Target, septicolysin: MSEMTFTSASAAKFIRRLEDEKARLLTSERENATYVLAQGEEELPPEYDYEQSFAQVDEIDRKVRQVRHALHAFNAVTLIPEEGITIDEALVLMAQLNNKLRRLDMLRSNQAKRRCESGLFHGNAVIEYEYANYDVKRAAEDYRALYERIAELQLRLDLVNQTERFSVEL

Starting minibinder, 64 residues: MKKESLELELENGDTVYRVFLDDNTLLFVYVDEDGDIYRTYKIDVETGEVIEIEDEEEVLELIN

Co-folded model of the target and the binder:
């Protein structure tokens, strides 16, 4: 067993590589676990080692389990500098802020007052206006401020994901 | 079905995609310099739940 050191990003990439190798091993097993002979044909089985196949996949599964557990624990407790929240909490906050940004984007695109071109009352020649029930300029200002806040949080989160380290005994 | 997304290139050369699945759900999809997805978070903004999606086929189905 050896100690390996990761960042959050490199641990995720390591796990992905292990899962890709497992997929290759399982594909090989599916192809080679059985073979077909015509009657009278000499045996020439493909290479397949039942015990080794299980041992290799079990070893990959152990490593993935251990690194993923350590990564989840790291994300749950590691604070982002100047934010005072953990990586996991920041992910939720990022999602909430991005959802809010989308709402502000819609609100800032309305006109404060707009004449309706085709209303339900066109048969009576009624002129109707649609009004924003809020300050459209304020929505635009809030959008820009939130955009910059999201960019700041993203930068701090990605910096932690790429620089803070933890170790796993593999 | 096309999903709205925002792209950001990270300092290490990776890219994160912020994909809006619906009004309450976002994906953060991390892609390395070779274009391979290596991590995906699915986040429900109503519950605050963060789920890491381990299966790339599931990720591709969600963003399709």
């Amino acid at each position: 067993m050896s100690e390996m050191t990761f960042t959050s990003a490199s641990a995720a990439k390591f796990i992905r590589r292990l899962e890709d190798e497992k997929a290759r091993l399982l594909t090989s097993e599916r192809e080679n676990a059985t073979y077909v002979l015509a009657q009278g044909e000499e045996e020439l089985p493909p290479e397949y080692d039942y015990e080794q196949s299980f041992a290799q996949v079990d070893e990959i599964d152990r490593k993935v389990r251990q690194v993923r557990h350590a990564l989840h624990a790291f994300n749950a407790v590691t604070l982002i500098p100047e934010e005072g929240i953990t990586i996991d909490e920041a992910l939720v906050l990022m999602a909430q802020l991005n959802n809010k940004l989308r709402r502000l984007d819609m609100l800032r695109s309305n006109q404060a007052k707009r004449r309706c071109e085709s209303g339900l009352f066109h048969g009576n020649a009624v002129i109707e206006y649609e009004y924003a029930n809020y300050d459209v300029k304020r929505a635009a200002e809030d959008y820009r401020a939130l955009y910059e806040r999201i960019a700041e949080l993203q930068l701090r989160l990605d910096l932690v994901n790429q620089t803070e380290r933890f170790s796993v005994e593999l | 079905m096309k999903k709205e997304s925002l792209e950001l290139e990270l300092e290490n050369g990776d890219t994160v995609y912020r994909v809006f699945l619906d009004d309450n759900t976002l994906l953060f999809v991390y892609v390395d310099e070779d274009g391979d997805i290596y991590r995906t978070y699915k986040i429900d903004v109503e519950t605050g739940e963060v789920i890491e999606i381990e299966d790339e086929e599931e990720v591709l189905e969600l963003i399709n």

The site lies on the target's helices. Leu91, Val92, Met94 and Ala95 form a nonpolar patch beside polar Asn98, Asn99 and Arg102, and further helices contribute Ala12, Arg16, Arg68, Gln154 and Asp158. The binder meets them mainly with strands and loops.

All structures and outcomes here are computed, and none comes from experiment. Each design mutates the template, the best binder so far, and replaces it only if predicted to bind more tightly. Mutated residues are always the binder's.

## Design 1

Arg18 hydrogen-bonds to target Asn98, and Phe28 covers target Leu91, Met94 and Ala95. What does Arg18Gly/Phe28Val do?

Prediction: The design is predicted to bind more weakly. Its pose is too uncertain to read contacts from, though shrinking two large side chains probably leaves gaps.

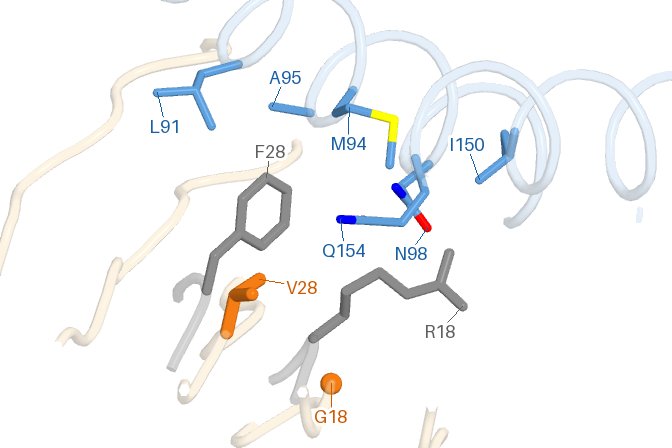
Arg18Gly/Phe28Val near target Met94 and Asn98, with old side chains gray, new ones orange and target residues blue. Throughout, dashed lines are the polar contacts of just the one model drawn; the text follows the consensus of the predictions, so the two can differ.

## Design 2

Leu26 rests against target Ala95 and Asn98. How does Leu26Gln fare?

Prediction: It is predicted to bind more tightly and becomes the template. Gln26 still touches target Ala95 and hydrogen-bonds to its backbone, Asn98 and Asn99. An amide, both donor and acceptor, likely suits this polar edge.

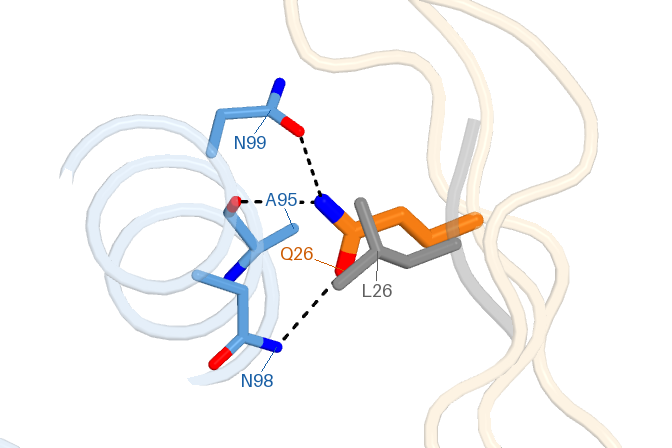
Leu26Gln with target Ala95, Asn98 and Asn99.

## Design 3

Glu11 grazes target Leu155, Gln26 makes those hydrogen bonds, and Ile43 contacts target Leu91, Val92 and Ala95. What follows from Glu11Leu/Gln26Lys/Ile43Met?

Prediction: Much weaker binding is predicted, in a shifted pose. Lys26 bonds only to target Asn98, Met43 meets target Met94, Ala95 and Asn98, and Leu11 stays peripheral. Losing the amide may contribute.

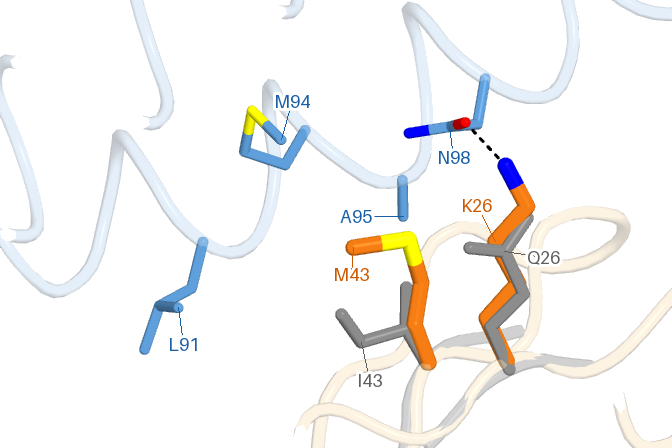
Gln26Lys/Ile43Met near target Ala95 and Asn98, with the old binder overlaid on the new pose.

## Design 4

Glu4 forms a salt bridge with target Arg102. What does Glu4Ile change?

Prediction: The mutant is predicted to bind much more weakly. Ile4 finds no lasting partner, the pose moves, and binder Phe20 leaves target Asn98 and Arg102. The charge pair probably helps position the binder.

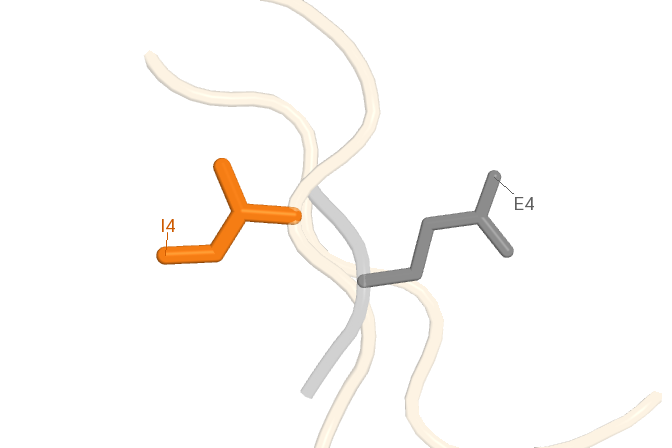
Glu4Ile, with no target residue close enough to draw.

## Design 5

Glu54 makes a salt bridge with target Arg68. How does Glu54Gln compare?

Prediction: Predicted binding is about the same, so the template stays. Gln54 still lies against target Arg68, suggesting that this bridge adds little overall.

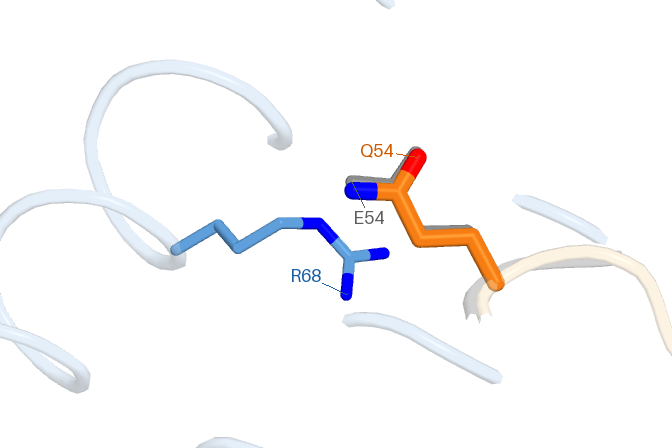
Glu54Gln beside target Arg68.

## Design 6

Arg18 bonds to target Asn98, Phe20 lies on target Asn98 and Arg102, and Gly48 skims target Val92. What about Arg18Phe/Phe20Tyr/Gly48Glu?

Prediction: This combination is predicted to bind more tightly, and all three mutations enter the template. Phe18 contacts target Met94 and Asn98, Tyr20 adds a hydrogen bond to that asparagine's backbone, and Glu48 rests on target Val92. Fuller packing may explain the gain, but no mutation is isolated.

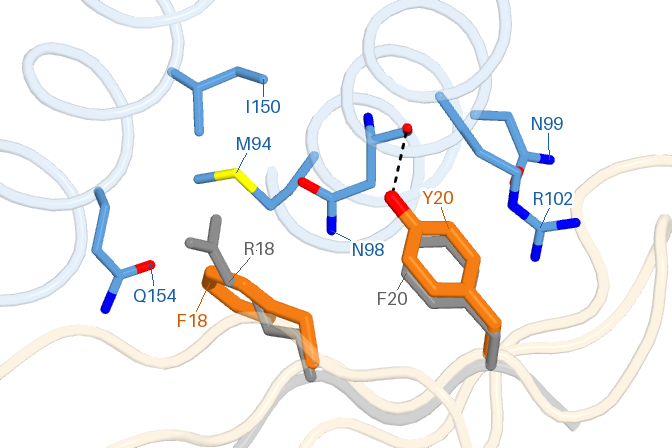
Arg18Phe/Phe20Tyr with target Met94, Asn98 and Arg102.

## Design 7

Glu11's backbone bonds to target Asp158, while Glu52 pairs with target Arg68 and hydrogen-bonds to His72. What does Glu11Arg/Glu52Ile do?

Prediction: Weaker binding is expected. Arg11 touches target Leu155, and Ile52 touches target Leu71 and His72. This packing apparently fails to repay the lost polar bonds.

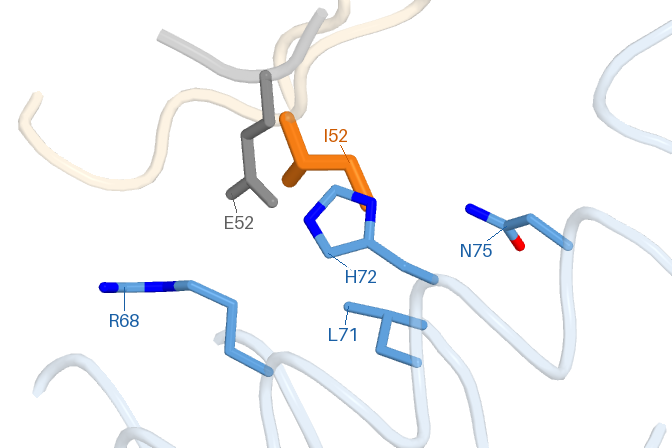
Glu52Ile with target Arg68, Leu71 and His72.

## Design 8

Asp23 hydrogen-bonds through its backbone to target Asn99. How does Asp23Asn fare?

Prediction: Modelled binding is essentially unchanged, and the template stands. Asn23 keeps the bond, presumably because it does not depend on the side chain.

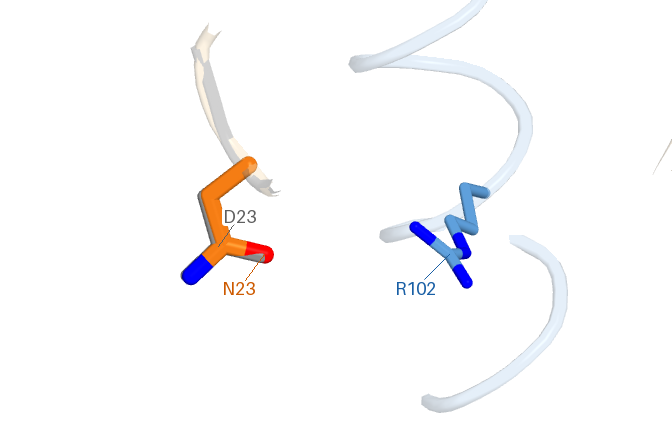
Asp23Asn near target Arg102.

## Design 9

Tyr20 bonds to target Asn98's backbone, and Val50 sits on target Leu91. What follows from Tyr20Phe/Val50Met?

Prediction: The pair is predicted to bind more weakly. Phe20 keeps its packing but loses the bond, while Met50 also reaches target Asp88. Either mutation could be responsible.

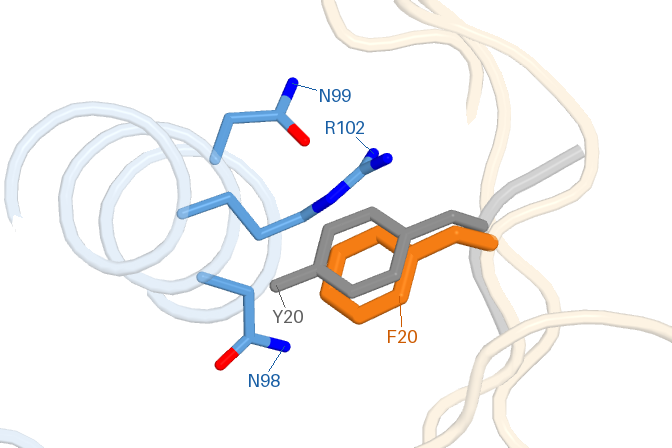
Tyr20Phe with target Asn98, Asn99 and Arg102.

## Design 10

Asn12 and Tyr20 bond to target Gln162 and Asn98 respectively, and Glu48 contacts target Val92. What about Asn12Ser/Tyr20Phe/Glu48Leu?

Prediction: Binding is predicted to weaken. Both hydrogen bonds disappear, and Ser12 and Leu48 only brush the target. Several small losses may add up.

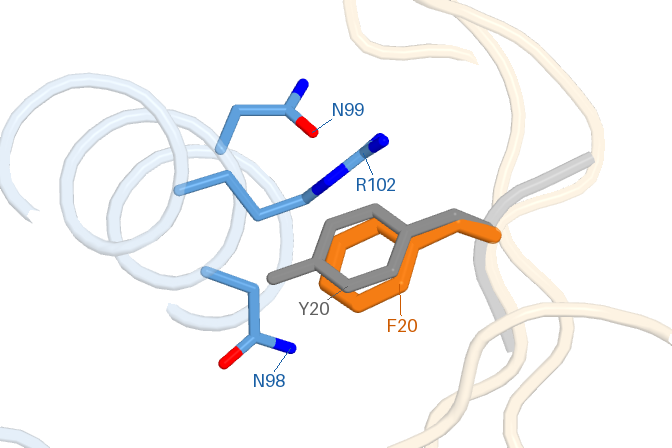
Tyr20Phe beside target Asn98 and Arg102.

## Design 11

Phe28 covers the target's nonpolar patch, while Arg39 bonds to target Ser8 and touches Ala12. How does Phe28Met/Arg39Tyr compare?

Prediction: It is predicted to bind much more weakly. Met28 retains only target Leu91, and Tyr39 only target Ala12. Reduced coverage and the missing hydrogen bond are both plausible causes.

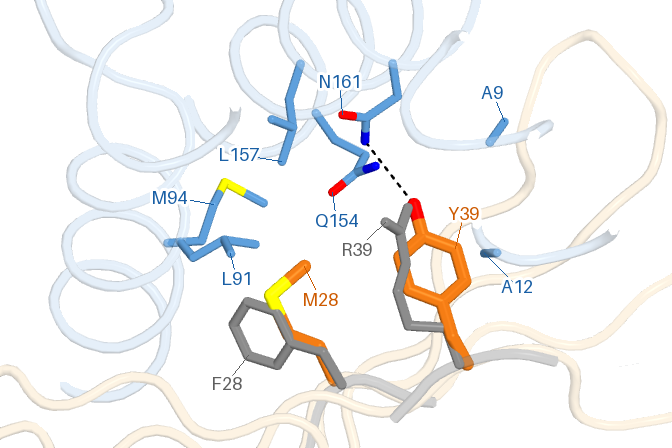
Phe28Met/Arg39Tyr with target Ala12, Leu91 and Met94.

## Design 12

Glu11 bonds to target Asp158, Gln26 holds target Ala95, Asn98 and Asn99, and Ile37 grazes target Arg16. What does Glu11Asp/Gln26Arg/Ile37Val do?

Prediction: Far weaker binding is expected. Val37's backbone bonds to target Arg16, but Asp11 loses its bond and Arg26 scarcely meets target Asn98. Arginine may be too long for glutamine's place.

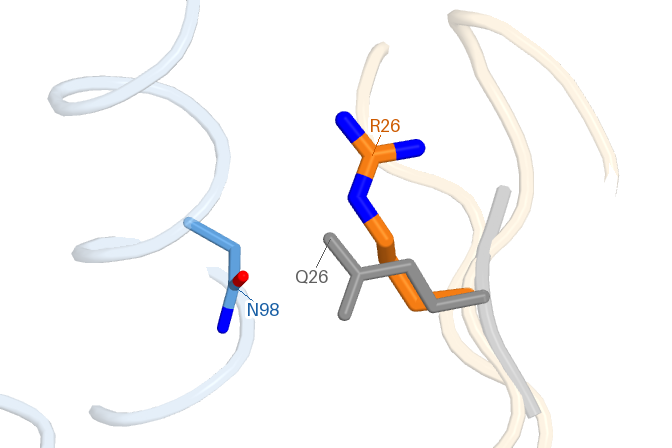
Gln26Arg near target Asn98, with the old binder overlaid on the new pose.

## Design 13

Gln26 has the same partners, and Glu52 engages target Arg68 and His72. What follows from Gln26Arg/Glu52Val?

Prediction: This design is also predicted to bind much more weakly. The binder shifts, Arg26 only skims target Asn98, and Val52 makes no stable contact. Suspicion again falls on losing Gln26, although that change is not isolated.

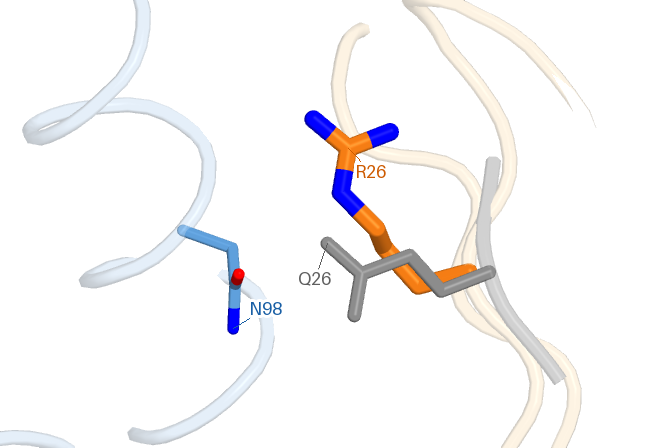
Gln26Arg and target Asn98, with the old binder superimposed on the new pose.

## Design 14

Val50 sits on target Leu91. How does Val50Arg fare?

Prediction: The mutant is predicted to bind more weakly. Arg50 keeps that contact and gains a salt bridge with target Asp88, so the contacts do not explain the result.

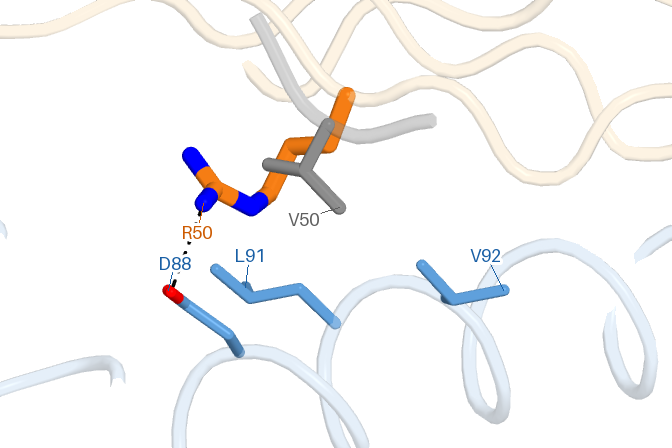
Val50Arg with target Asp88, Leu91 and Val92.

## Design 15

Leu10 contacts target Asp158, Phe28 covers the nonpolar patch, and Tyr30 brushes target Leu91, Leu157 and Asn161. What about Leu10Glu/Phe28Glu/Tyr30Phe?

Prediction: Predicted binding is much weaker. Glu10 disengages, and Phe30 settles closer to its neighbours. Glu28 bonds to target Ala95's backbone but puts a charge against Leu91 and Met94, where shedding water is probably costly.

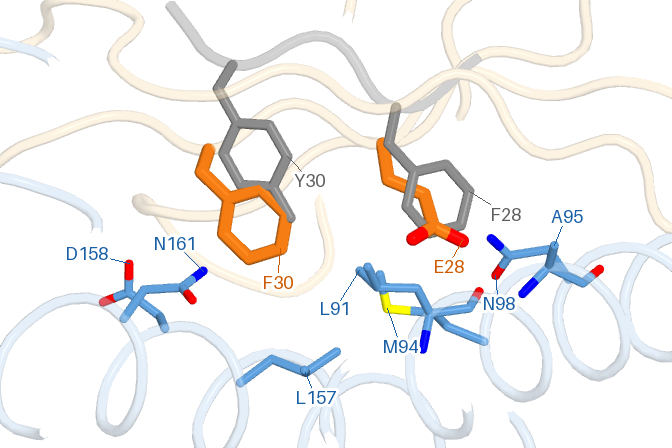
Phe28Glu/Tyr30Phe with target Leu91, Met94 and Leu157.

## Design 16

Asn12 and Arg39 bond to target Gln162 and Ser8 respectively, and Val50 touches target Leu91. What does Asn12Asp/Arg39Val/Val50Glu do?

Prediction: It is predicted to bind much more weakly. Val39 touches only target Ala9. Asp12 approaches target Asp158, and Glu50, though bonded to target Asn75, nears Asp88. Repulsion between these acids may contribute.

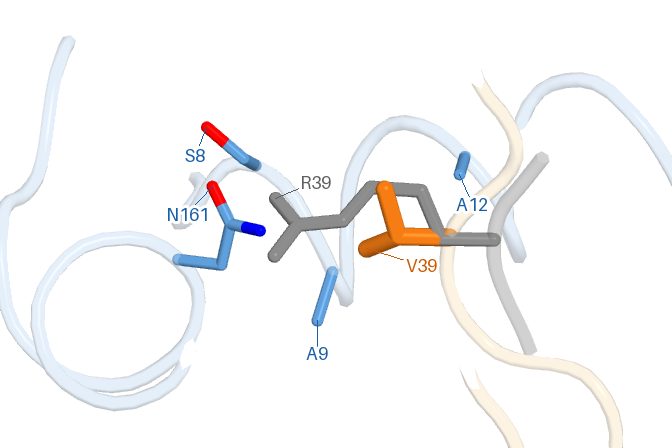
Arg39Val near target Ser8 and Ala9, with the old binder overlaid on the new pose.

## Design 17

Tyr20 bonds to target Asn98, while Asp22 has no lasting target contact. How does Tyr20Phe/Asp22Lys compare?

Prediction: Weaker binding is predicted. Phe20 lacks the bond, Lys22 stays unengaged, and binder Asn24 replaces Asp23 in bonding to target Asn99. The lost hydroxyl or the altered loop could matter.

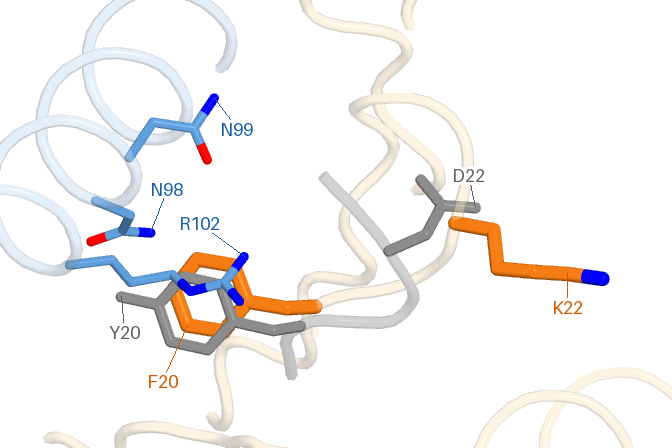
Tyr20Phe/Asp22Lys with target Asn98, Asn99 and Arg102.

## Design 18

Glu4 pairs with target Arg102, Tyr20 bonds to target Asn98, and Ile37 grazes target Arg16. What follows from Glu4Ile/Tyr20Phe/Ile37Tyr?

Prediction: The design is predicted to bind more weakly. The salt bridge and hydrogen bond vanish, and Tyr37 remains marginal. Design 4 points toward Glu4Ile, although the penalty here is smaller.

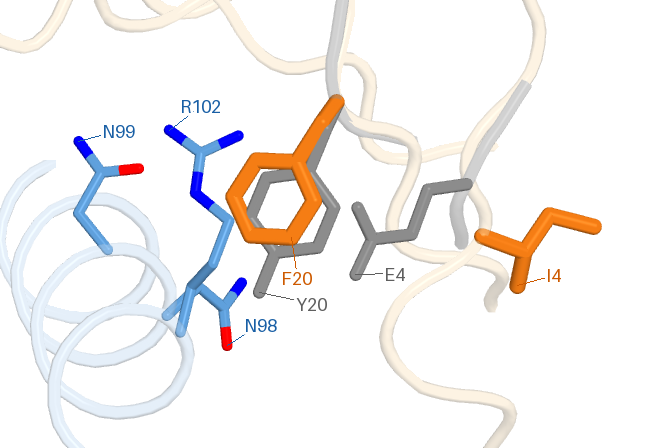
Glu4Ile/Tyr20Phe with target Asn98 and Arg102.

## Design 19

Tyr20 bonds to target Asn98, while Glu54 pairs with target Arg68 and lies near Glu19. What does Tyr20Phe/Glu54Phe do?

Prediction: It is predicted to bind more tightly and becomes the template. Phe20 packs without the bond, and Phe54 settles against target Ala12, Ile15 and Arg68. Since removing the charge alone changes little in Design 5, the new ring's packing is a plausible reason, though neither mutation is tested alone.

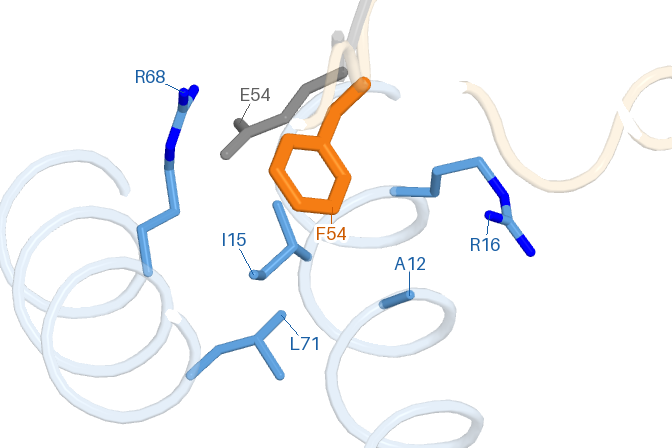
Glu54Phe with target Ala12, Ile15 and Arg68, the old binder overlaid on the new pose.

## What the target wants

The best is Design 19, carrying Arg18Phe/Leu26Gln/Gly48Glu/Glu54Phe and predicted to bind much more tightly than the start, with a confidently modelled interface.

Final sequence: MKKESLELELENGDTVYFVFLDDNTQLFVYVDEDGDIYRTYKIDVETEEVIEIFDEEEVLELIN

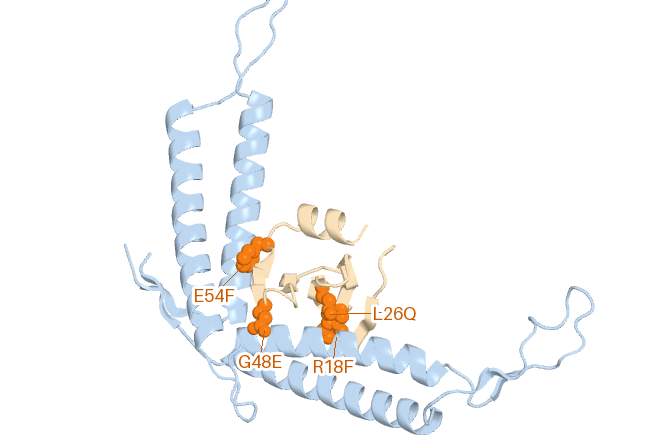
The final complex, with the target pale blue, the binder pale orange and side chains that differ from the start as orange spheres.

The predictions favor nonpolar cover over target Leu91, Val92, Met94 and Ala95, supplied by binder Phe18, Phe28, Ile43 and Val50. Beside that patch, they favor glutamine at binder position 26 for target Asn98 and Asn99, and glutamate at 4 for target Arg102, both supported by single mutations. Combined mutations suggest keeping binder Arg39 for target Ser8 and placing a ring at 54 against target Ala12 and Ile15. Binder position 20 accommodates phenylalanine or tyrosine, with the hydroxyl's value unresolved.

The predictions disfavor long positive side chains at binder position 26, smaller or charged replacements for Phe28, larger or charged ones for Val50, and acids beside target Asp88 or Asp158, although most of these warnings rest on combined mutations.